The target is an acyl-CoA thioesterase from Halobacteriales.

Target sequence: MSADTYTYTIDVRFRDLDPRSHANHAVYISYCEQAKAALFEEVLTVSLADAPTVVRSLDIEYERAVTLGDRIEVAIGVGHLGRTSYALEYDLGVEDERVATARTMSVRLDSEGTPEPLPDSWRERLGPYHDEA

Starting nanobody, numbered sequentially along its chain: QVQLVETGGGLVQAGGSLRLSCAASGNTSNIENIGWYRQAPGKQRELVAAINSGGGTTYADSVQGRFTISRDNAKNAVYLQMNSLTPEDTAVYFCNALVPLDPSGTRFHGYWGQGTQVTVSS

The two are predicted to dock like this:
């Protein structure tokens, strides 16, 4: 049984590119953050800014460059649901061709910055996106 | 392992300036890209500025012309000069560094700093 993926579309802007029409590597991280915020709003029904989590790690692989006018489709799956932590897996594509992949590991924090358990509602709502055997 | 420490945040009046510093330590010889991101209350984390190993830079539209990113390779540090600050620039500012995972040059691990608060009062 395969998990669902959450998809979000981003248009490459002129300012995303350097003068040689190449996106800085940092811009791809921004695309992931934009898609994550949309997932939080639509799936978890919370604002990402009001869900205090911290990114503990990031791995990213670049496959090919994006250019002005490209429409990036960001597909998000859940790679891990721990007690206080979760992993998101990102697949960035243009016209069915992969341009990058990324994986983040994040920890949910309480108001004092201490790791706290993921809410049961997060587990329930993220579950369809988690391919747990 | 790479550790990043942001400094230079604080409280400043609108129209003022701050200079943020991101100091990298540890296994820093292969850092390919360093970027500044910020997260304001009620907003997503967004890219502010980044600089690659070749000196290429990018800036968010909202900061173009006001902010300047620069790199001092001898000190393993990246600076963000922030001028003409407005209350909309209030945020926690994070530094991120991308380090190659292998010789292919396509796979990277990203390290994050703890963040530094910038507050711009009206």
């Amino acid at each position: 049984m395969s998990a669902d993926t959450y998809t979000y579309t981003i248009d490459v802007r002129f300012r995303d590119l350097d003068p040689r029409s190449h996106a800085n590597h940092a811009v791809y991280i921004s695309y992931c953050e934009q898609a994550k915020a949309a997932l939080f709003e639509e799936v978890l029904t919370v604002s990402l800014a009001d869900a205090p989590t911290v990114v503990r790690s990031l791995d990213i692989e670049y496959e090919r460059a994006v250019t002005l006018g490209d429409r990036i489709e960001v597909a998000i799956g859940v790679g891990h649901l721990g007690r206080t932590s979760y992993a998101l897996e990102y697949d960035l594509g243009v016209e069915d061709e992969r341009v990058a992949t990324a994986r983040t590991m994040s920890v949910r924090l309480d108001s004092e910055g201490t790791p706290e358990p993921l809410p049961d509602s997060w587990r329930e709502r993220l579950g369809p996106y988690h391919d747990e055997a | 392992q790479v550790q990043l420490v942001e400094t230079g945040g604080g409280l400043v009046q609108a129209g003022g300036s701050l200079r943020l510093s991101c100091a990298a330590s540890g296994n820093t010889s292969n850092i390919e890209n360093i970027g500044w991101y910020r997260q304001a209350p009620g907003k997503q984390r967004e890219l502010v500025a980044a600089i690659n190993s070749g000196g290429g830079t990018t800036y968010a539209d909202s900061v173009q012309g006001r902010f300047t990113i620069s790199r001092d390779n001898a000190k393993n540090a990246v600076y963000l000069q922030m001028n003409s600050l407005t209350p909309e620039d209030t945020a926690v500012y994070f530094c991120n560094a991308l380090v190659p995972l292998d010789p292919s040059g396509t796979r990277f691990h990203g390290y994050w700093g703890q963040g530094t608060q910038v507050t711009v009062s009206s």

All structures and binding effects here are computed estimates, still to be checked by experiment.

The first candidate changes the binder's Leu98 to Val and Thr106 to Met, both in CDR3. Leu98 packs against target His25 and Ile29, while Thr106 makes a backbone hydrogen bond with target Tyr62. Predicted binding is greatly reduced, so the starting design remains the baseline. No reliable pose emerges. Valine may be too short to reach those target residues, though methionine could also be responsible.

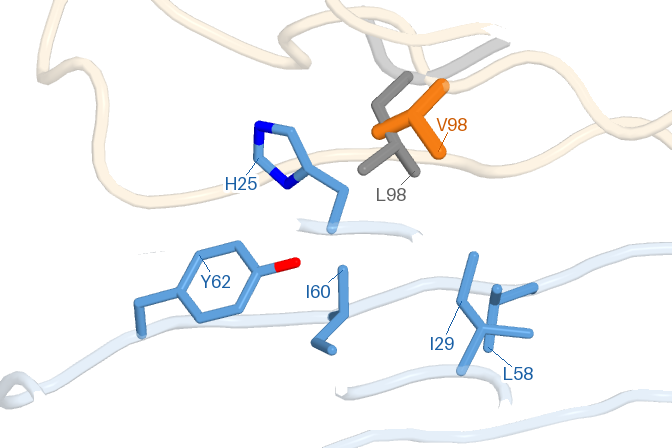
Leu98 to Val near target His25, Ile29 and Tyr62, with the old side chain gray, the new one orange and target residues blue. Each close-up shows one of several predicted models, with close polar atoms joined by dashes; the discussion ignores those that don't recur across predictions.

Next come Thr58 to Ile and Tyr59 to Ser in CDR2. Thr58 hydrogen-bonds to the backbone of target Arg15 and rests on target Asn24; Tyr59 only grazes Arg15. Predicted binding is improved, and this becomes the baseline. Ile58 gives up the hydrogen bond but keeps the packing, while Ser59 stays peripheral. A nonpolar side chain may suit position 58, although the contacts show no obvious gain.

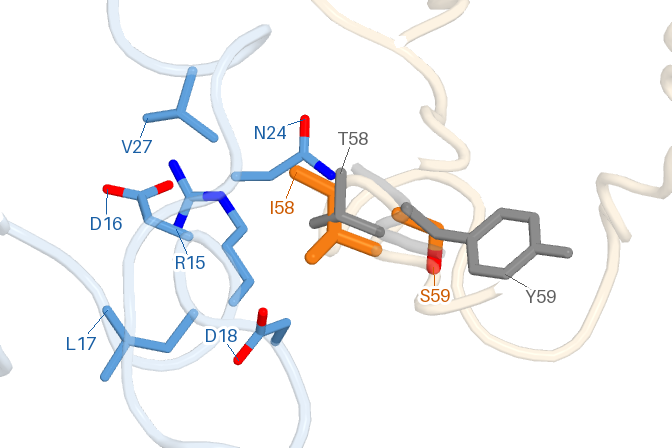
Thr58 to Ile and Tyr59 to Ser near target Arg15, Asp18 and Asn24.

Another candidate pairs Asn52 to His with Thr106 to Pro. Asn52, in CDR2, brushes target Asp18 and Asn24, and Thr106 bonds to target Tyr62. The pair is predicted to be harmful and is dropped. The binder docks differently, with His52 on target Phe14 and Pro106 against target Tyr8, Ile10 and Asp11. Proline lacks an amide hydrogen and restricts the backbone, which may disturb the original pairing.

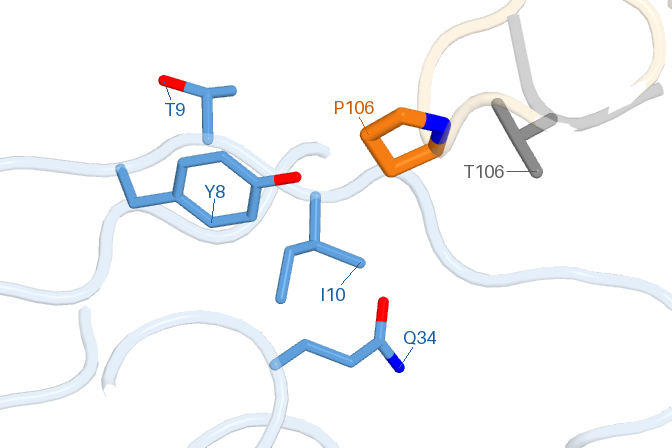
Thr106 to Pro near target Tyr8 and Ile10, with the baseline overlaid on the candidate's pose.

In CDR1, the replacements are Glu32 to Tyr and Asn33 to His. Glu32 lightly touches target His25; Asn33 packs on it and hydrogen-bonds to target Asn24. Predicted binding falls sharply, and the baseline stands. Both new rings contact His25, and binder Trp112 reaches target Val55, but the Asn24 bond disappears. Extra packing seems a poor substitute for it.

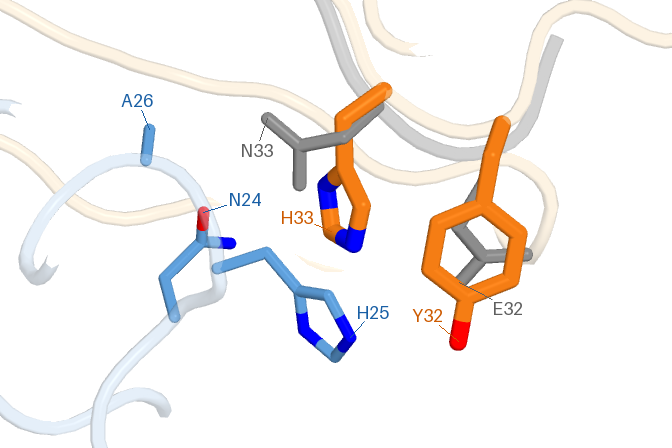
Glu32 to Tyr and Asn33 to His beside target Asn24, His25 and Ala26.

Thr57 to Leu is tried with Leu98 to Ala. Thr57 skims target Asp18 from CDR2, while Leu98 contacts target His25, Ile29 and, in this baseline, Tyr62. The combination is predicted to be very harmful and is set aside. The model finds no dependable pose. As with valine, shortening position 98 plausibly leaves a gap, though neither candidate tests that alone.

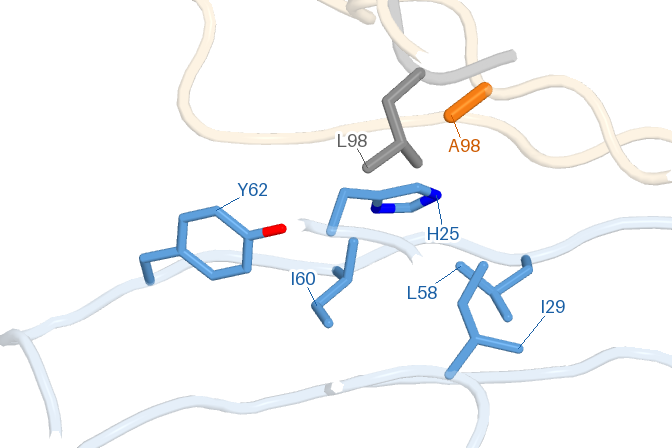
Leu98 to Ala near target His25, Ile29 and Tyr62.

Now take Asn33 to Ile and Ser59 to Tyr. Asn33 engages target Asn24 and His25, and Ser59 hardly meets target Arg15. Predicted binding is reduced, so neither is kept. Ile33 still packs on His25 but cannot make the side-chain hydrogen bond, a likely cost. Tyr59 remains marginal, and binder Leu98 loses touch with target Tyr62.

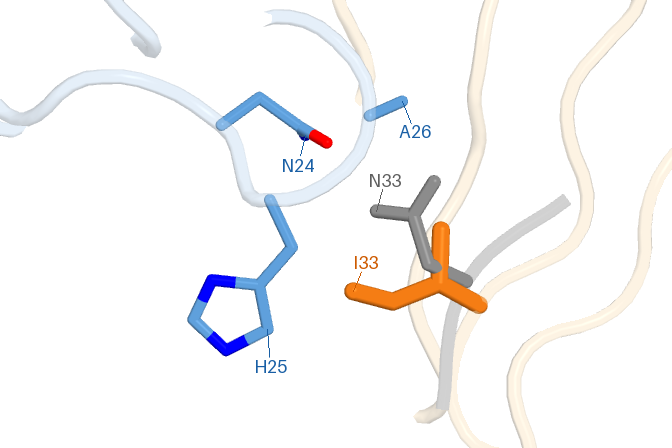
Asn33 to Ile beside target Asn24, His25 and Ala26.

Asn33 to Gln and Ile58 to Leu alter two residues that both contact target Asn24. Conservative as they look, they are predicted to be very harmful and are discarded. Gln33 now bonds to the backbone of target Ala23, Leu58 packs on target Phe14 and Ala23, and framework Gln44 shifts from target Ala37 to Gln34. Length and branching probably matter here, beyond chemical class.

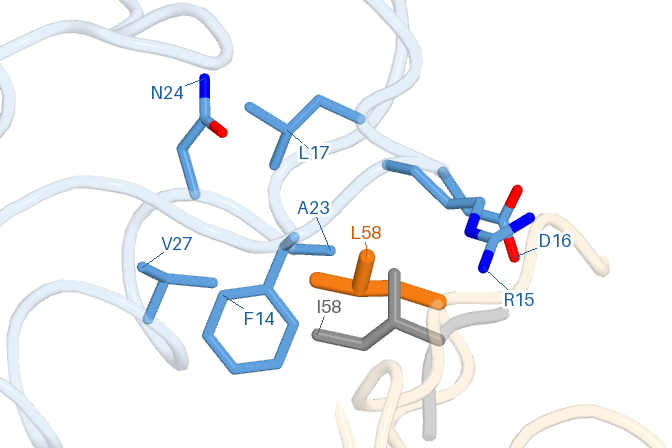
Ile58 to Leu near target Phe14, Ala23 and Asn24.

The following candidate combines Asn33 to Ile with Ile58 to Thr, again replacing both partners of target Asn24. Predicted binding is greatly reduced, leaving the baseline in place. Ile33 lies against target His22 and His25, Thr58 against target Ala23, and binder Leu98 comes off His25. Ile33 did less predicted damage alongside Tyr59, which suggests that Ile58 matters more than Ser59.

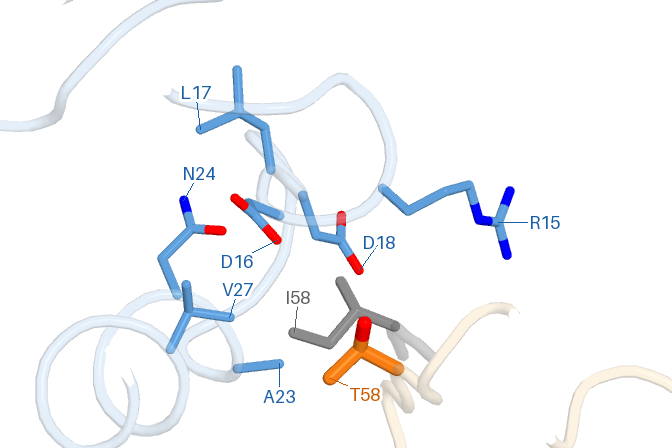
Ile58 to Thr near target Arg15, Ala23 and Asn24.

Consider Ile58 to Gln with Phe108 to Trp. Ile58 rests on target Asn24. Phe108, in CDR3, packs against target His25 and Tyr62 and pairs its backbone with target Ile60. A large loss in predicted binding rules this candidate out. With no trustworthy pose, the cause is uncertain: tryptophan may be too bulky, or glutamine too polar.

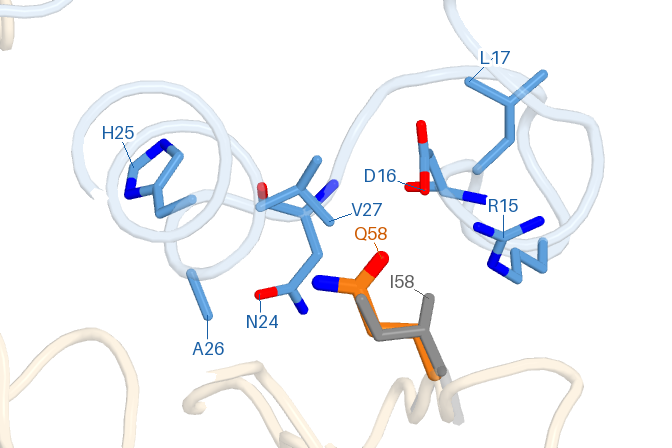
Ile58 to Gln near target Arg15, Asn24 and Val27, with the candidate overlaid on the baseline's pose.

Gly56 to Leu arrives with Thr106 to Arg. Gly56, in CDR2, scarcely reaches target Asn24, and Thr106 holds target Tyr62 through its backbone. These replacements are predicted to be helpful, and both enter the baseline. Leu56 packs along the target loop of Asp18, Pro19 and Arg20. Arg106 keeps the backbone bond, adds another hydrogen bond to the Tyr62 backbone, and forms a salt bridge with target Glu63. Both appear to extend the interface, so either could account for the gain.

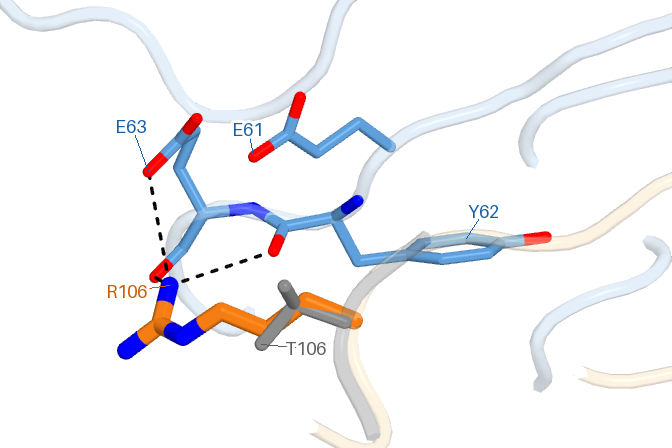
Thr106 to Arg beside target Glu61, Tyr62 and Glu63.

The next replacements are Leu56 to Gly and Phe108 to Leu. Leu56 covers target Asp18 through Arg20, while Phe108 contacts target His25, Ile60 and Tyr62. Predicted binding is reduced, and the baseline holds. Leu108 preserves those contacts, but Gly56 leaves the loop uncovered, despite new packing elsewhere. The lost loop contact is a plausible cause, though the missing aromatic ring may contribute.

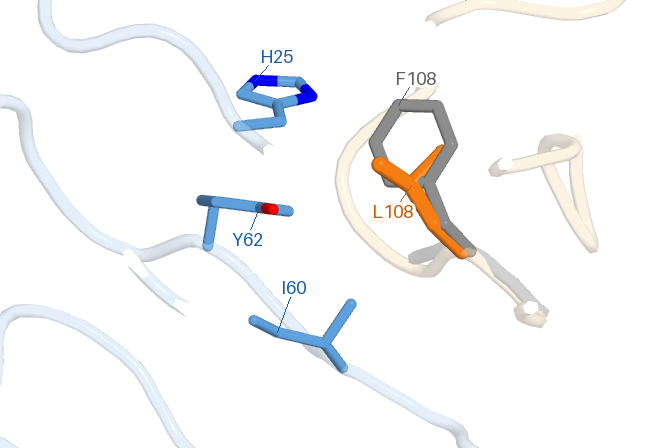
Phe108 to Leu near target His25, Ile60 and Tyr62.

Within CDR3, a candidate changes Leu98 to Trp and Arg107 to Pro. Leu98 sits on target His25 and Ile29, and Arg107 on target Glu61. Together they are predicted to be very harmful and are not retained. The binder adopts another pose, with Trp98 on target Leu68 and Gly69 and Pro107 without a stable partner. Tryptophan may overfill the original site, or proline may distort the loop.

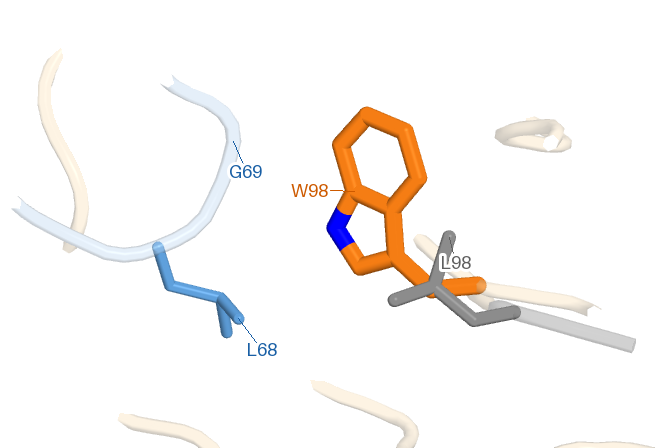
Leu98 to Trp near target Leu68 and Gly69, with the baseline overlaid on the candidate's pose.

Glu32 to Ser is paired with Arg106 to Ser. Glu32 grazes target His25, whereas Arg106 engages target Tyr62 and Glu63. Predicted binding drops steeply, so the baseline stays. Ser32 makes no lasting contact, Ser106 keeps only the backbone bond, and binder Leu56 leaves target Asp18. Losing arginine's reach and charge probably contributes.

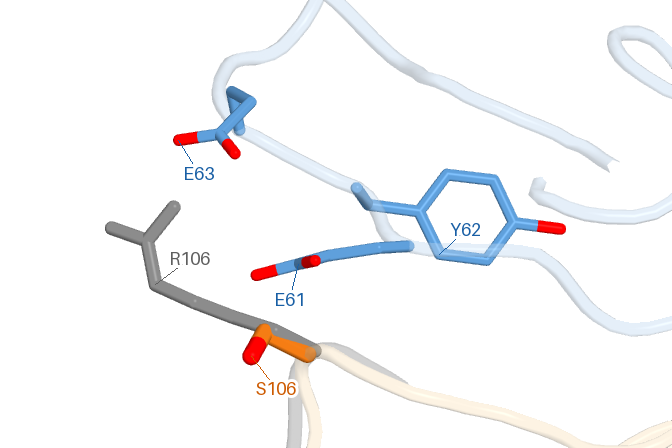
Arg106 to Ser beside target Glu61, Tyr62 and Glu63.

Then come Ala50 to Val and Arg106 to Asn. Ala50, in CDR2, lies just within reach of target Asn24 and Ala26; Arg106 bonds to target Tyr62 and Glu63. Predicted binding is strongly reduced, and both are rejected. Val50 packs on Ala26, but the salt bridge goes, as do the bond from binder Asn33 to Asn24 and the contact of binder Leu56 with target Asp18. Valine may crowd its neighbors, compounding the lost charge.

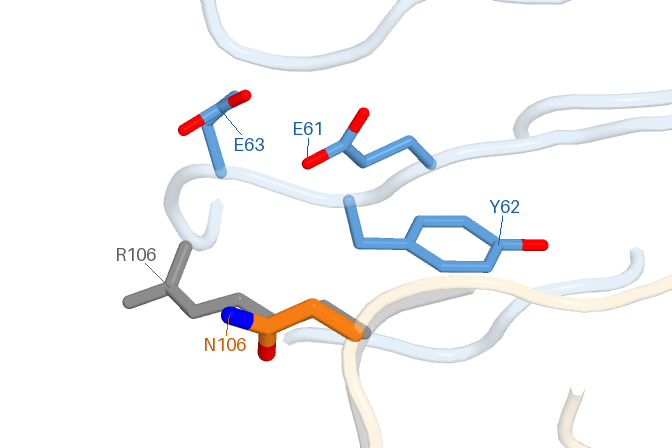
Arg106 to Asn beside target Glu61, Tyr62 and Glu63.

Phe108 to Leu is also tried with Gly110 to Ser. Phe108 packs on target His25 and Tyr62, and the two binder residues make backbone bonds with target Ile60 and Leu58, respectively. This candidate is predicted to be very harmful and goes no further. The pose changes, bringing Leu108 to target Asp11, Arg13 and Arg71 and leaving Ser110 unengaged. Since Leu108 kept its contacts earlier, suspicion falls on serine, whose side chain may obstruct the close backbone pairing.

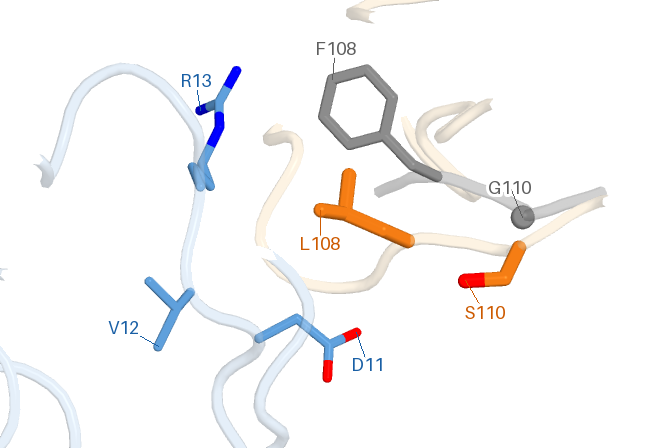
Phe108 to Leu and Gly110 to Ser near target Asp11 and Arg13, with the baseline overlaid on the candidate's pose.

Asn33 to Ser and Ala50 to Gly shorten two binder residues. Asn33 holds target Asn24 and His25, while Ala50 brushes target Asn24 and Ala26. Predicted binding is reduced, and the baseline is retained. In a different pose, both new residues only skim target Phe14 and Leu68. Serine may be too short to anchor the binder at Asn24.

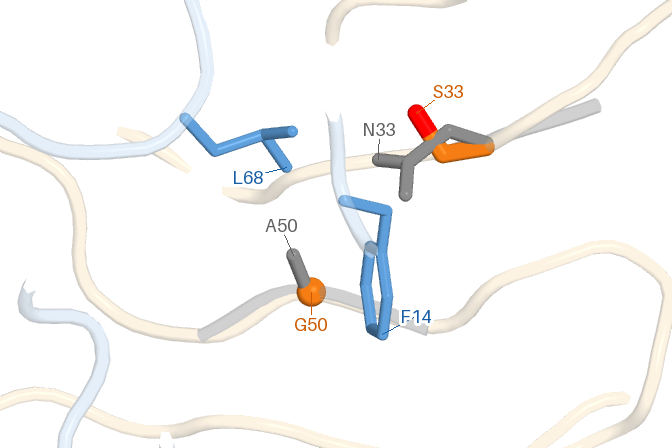
Asn33 to Ser and Ala50 to Gly near target Phe14 and Leu68, with the baseline overlaid on the candidate's pose.

The best design overall carries Gly56 to Leu, Thr58 to Ile, Tyr59 to Ser and Thr106 to Arg. Its interface is modelled with confidence, and its predicted binding is greatly improved over the start.

Final sequence: QVQLVETGGGLVQAGGSLRLSCAASGNTSNIENIGWYRQAPGKQRELVAAINSGGLTISADSVQGRFTISRDNAKNAVYLQMNSLTPEDTAVYFCNALVPLDPSGRRFHGYWGQGTQVTVSS

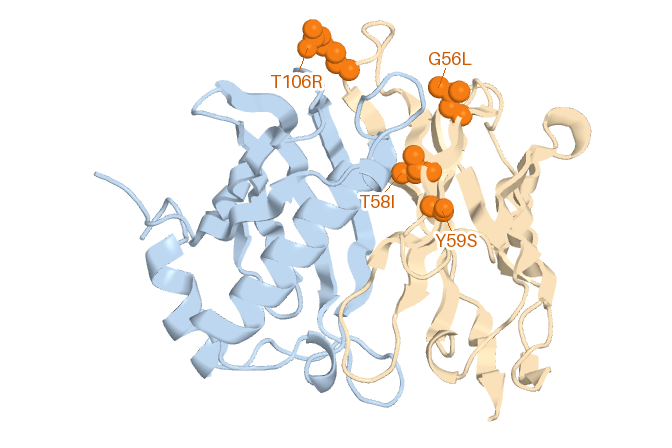
The final complex, with the target pale blue, the binder pale orange and side chains that differ from the start shown as orange spheres.

For this target, the predictions favor a CDR3 that pairs its backbone with target Leu58, Ile60 and Tyr62, with glycine at binder position 110 and arginine at 106 reaching target Glu63. They favor binder Leu98 and Phe108 against target His25, Asn33 hydrogen-bonded to target Asn24, and nonpolar Leu56 and Ile58 along the neighboring loop. The binder's framework contributes too, with Tyr37, Leu47 and Trp112 on the target helix spanning Ala26 to Ile29, and Asp61 salt-bridged to target Arg15.

The predictions disfavor proline at binder positions 106 and 107, resizing Leu98, replacing Asn33 or Ile58, and trading Arg106 for a short neutral residue. Because every candidate changes two positions, each individual preference remains an inference.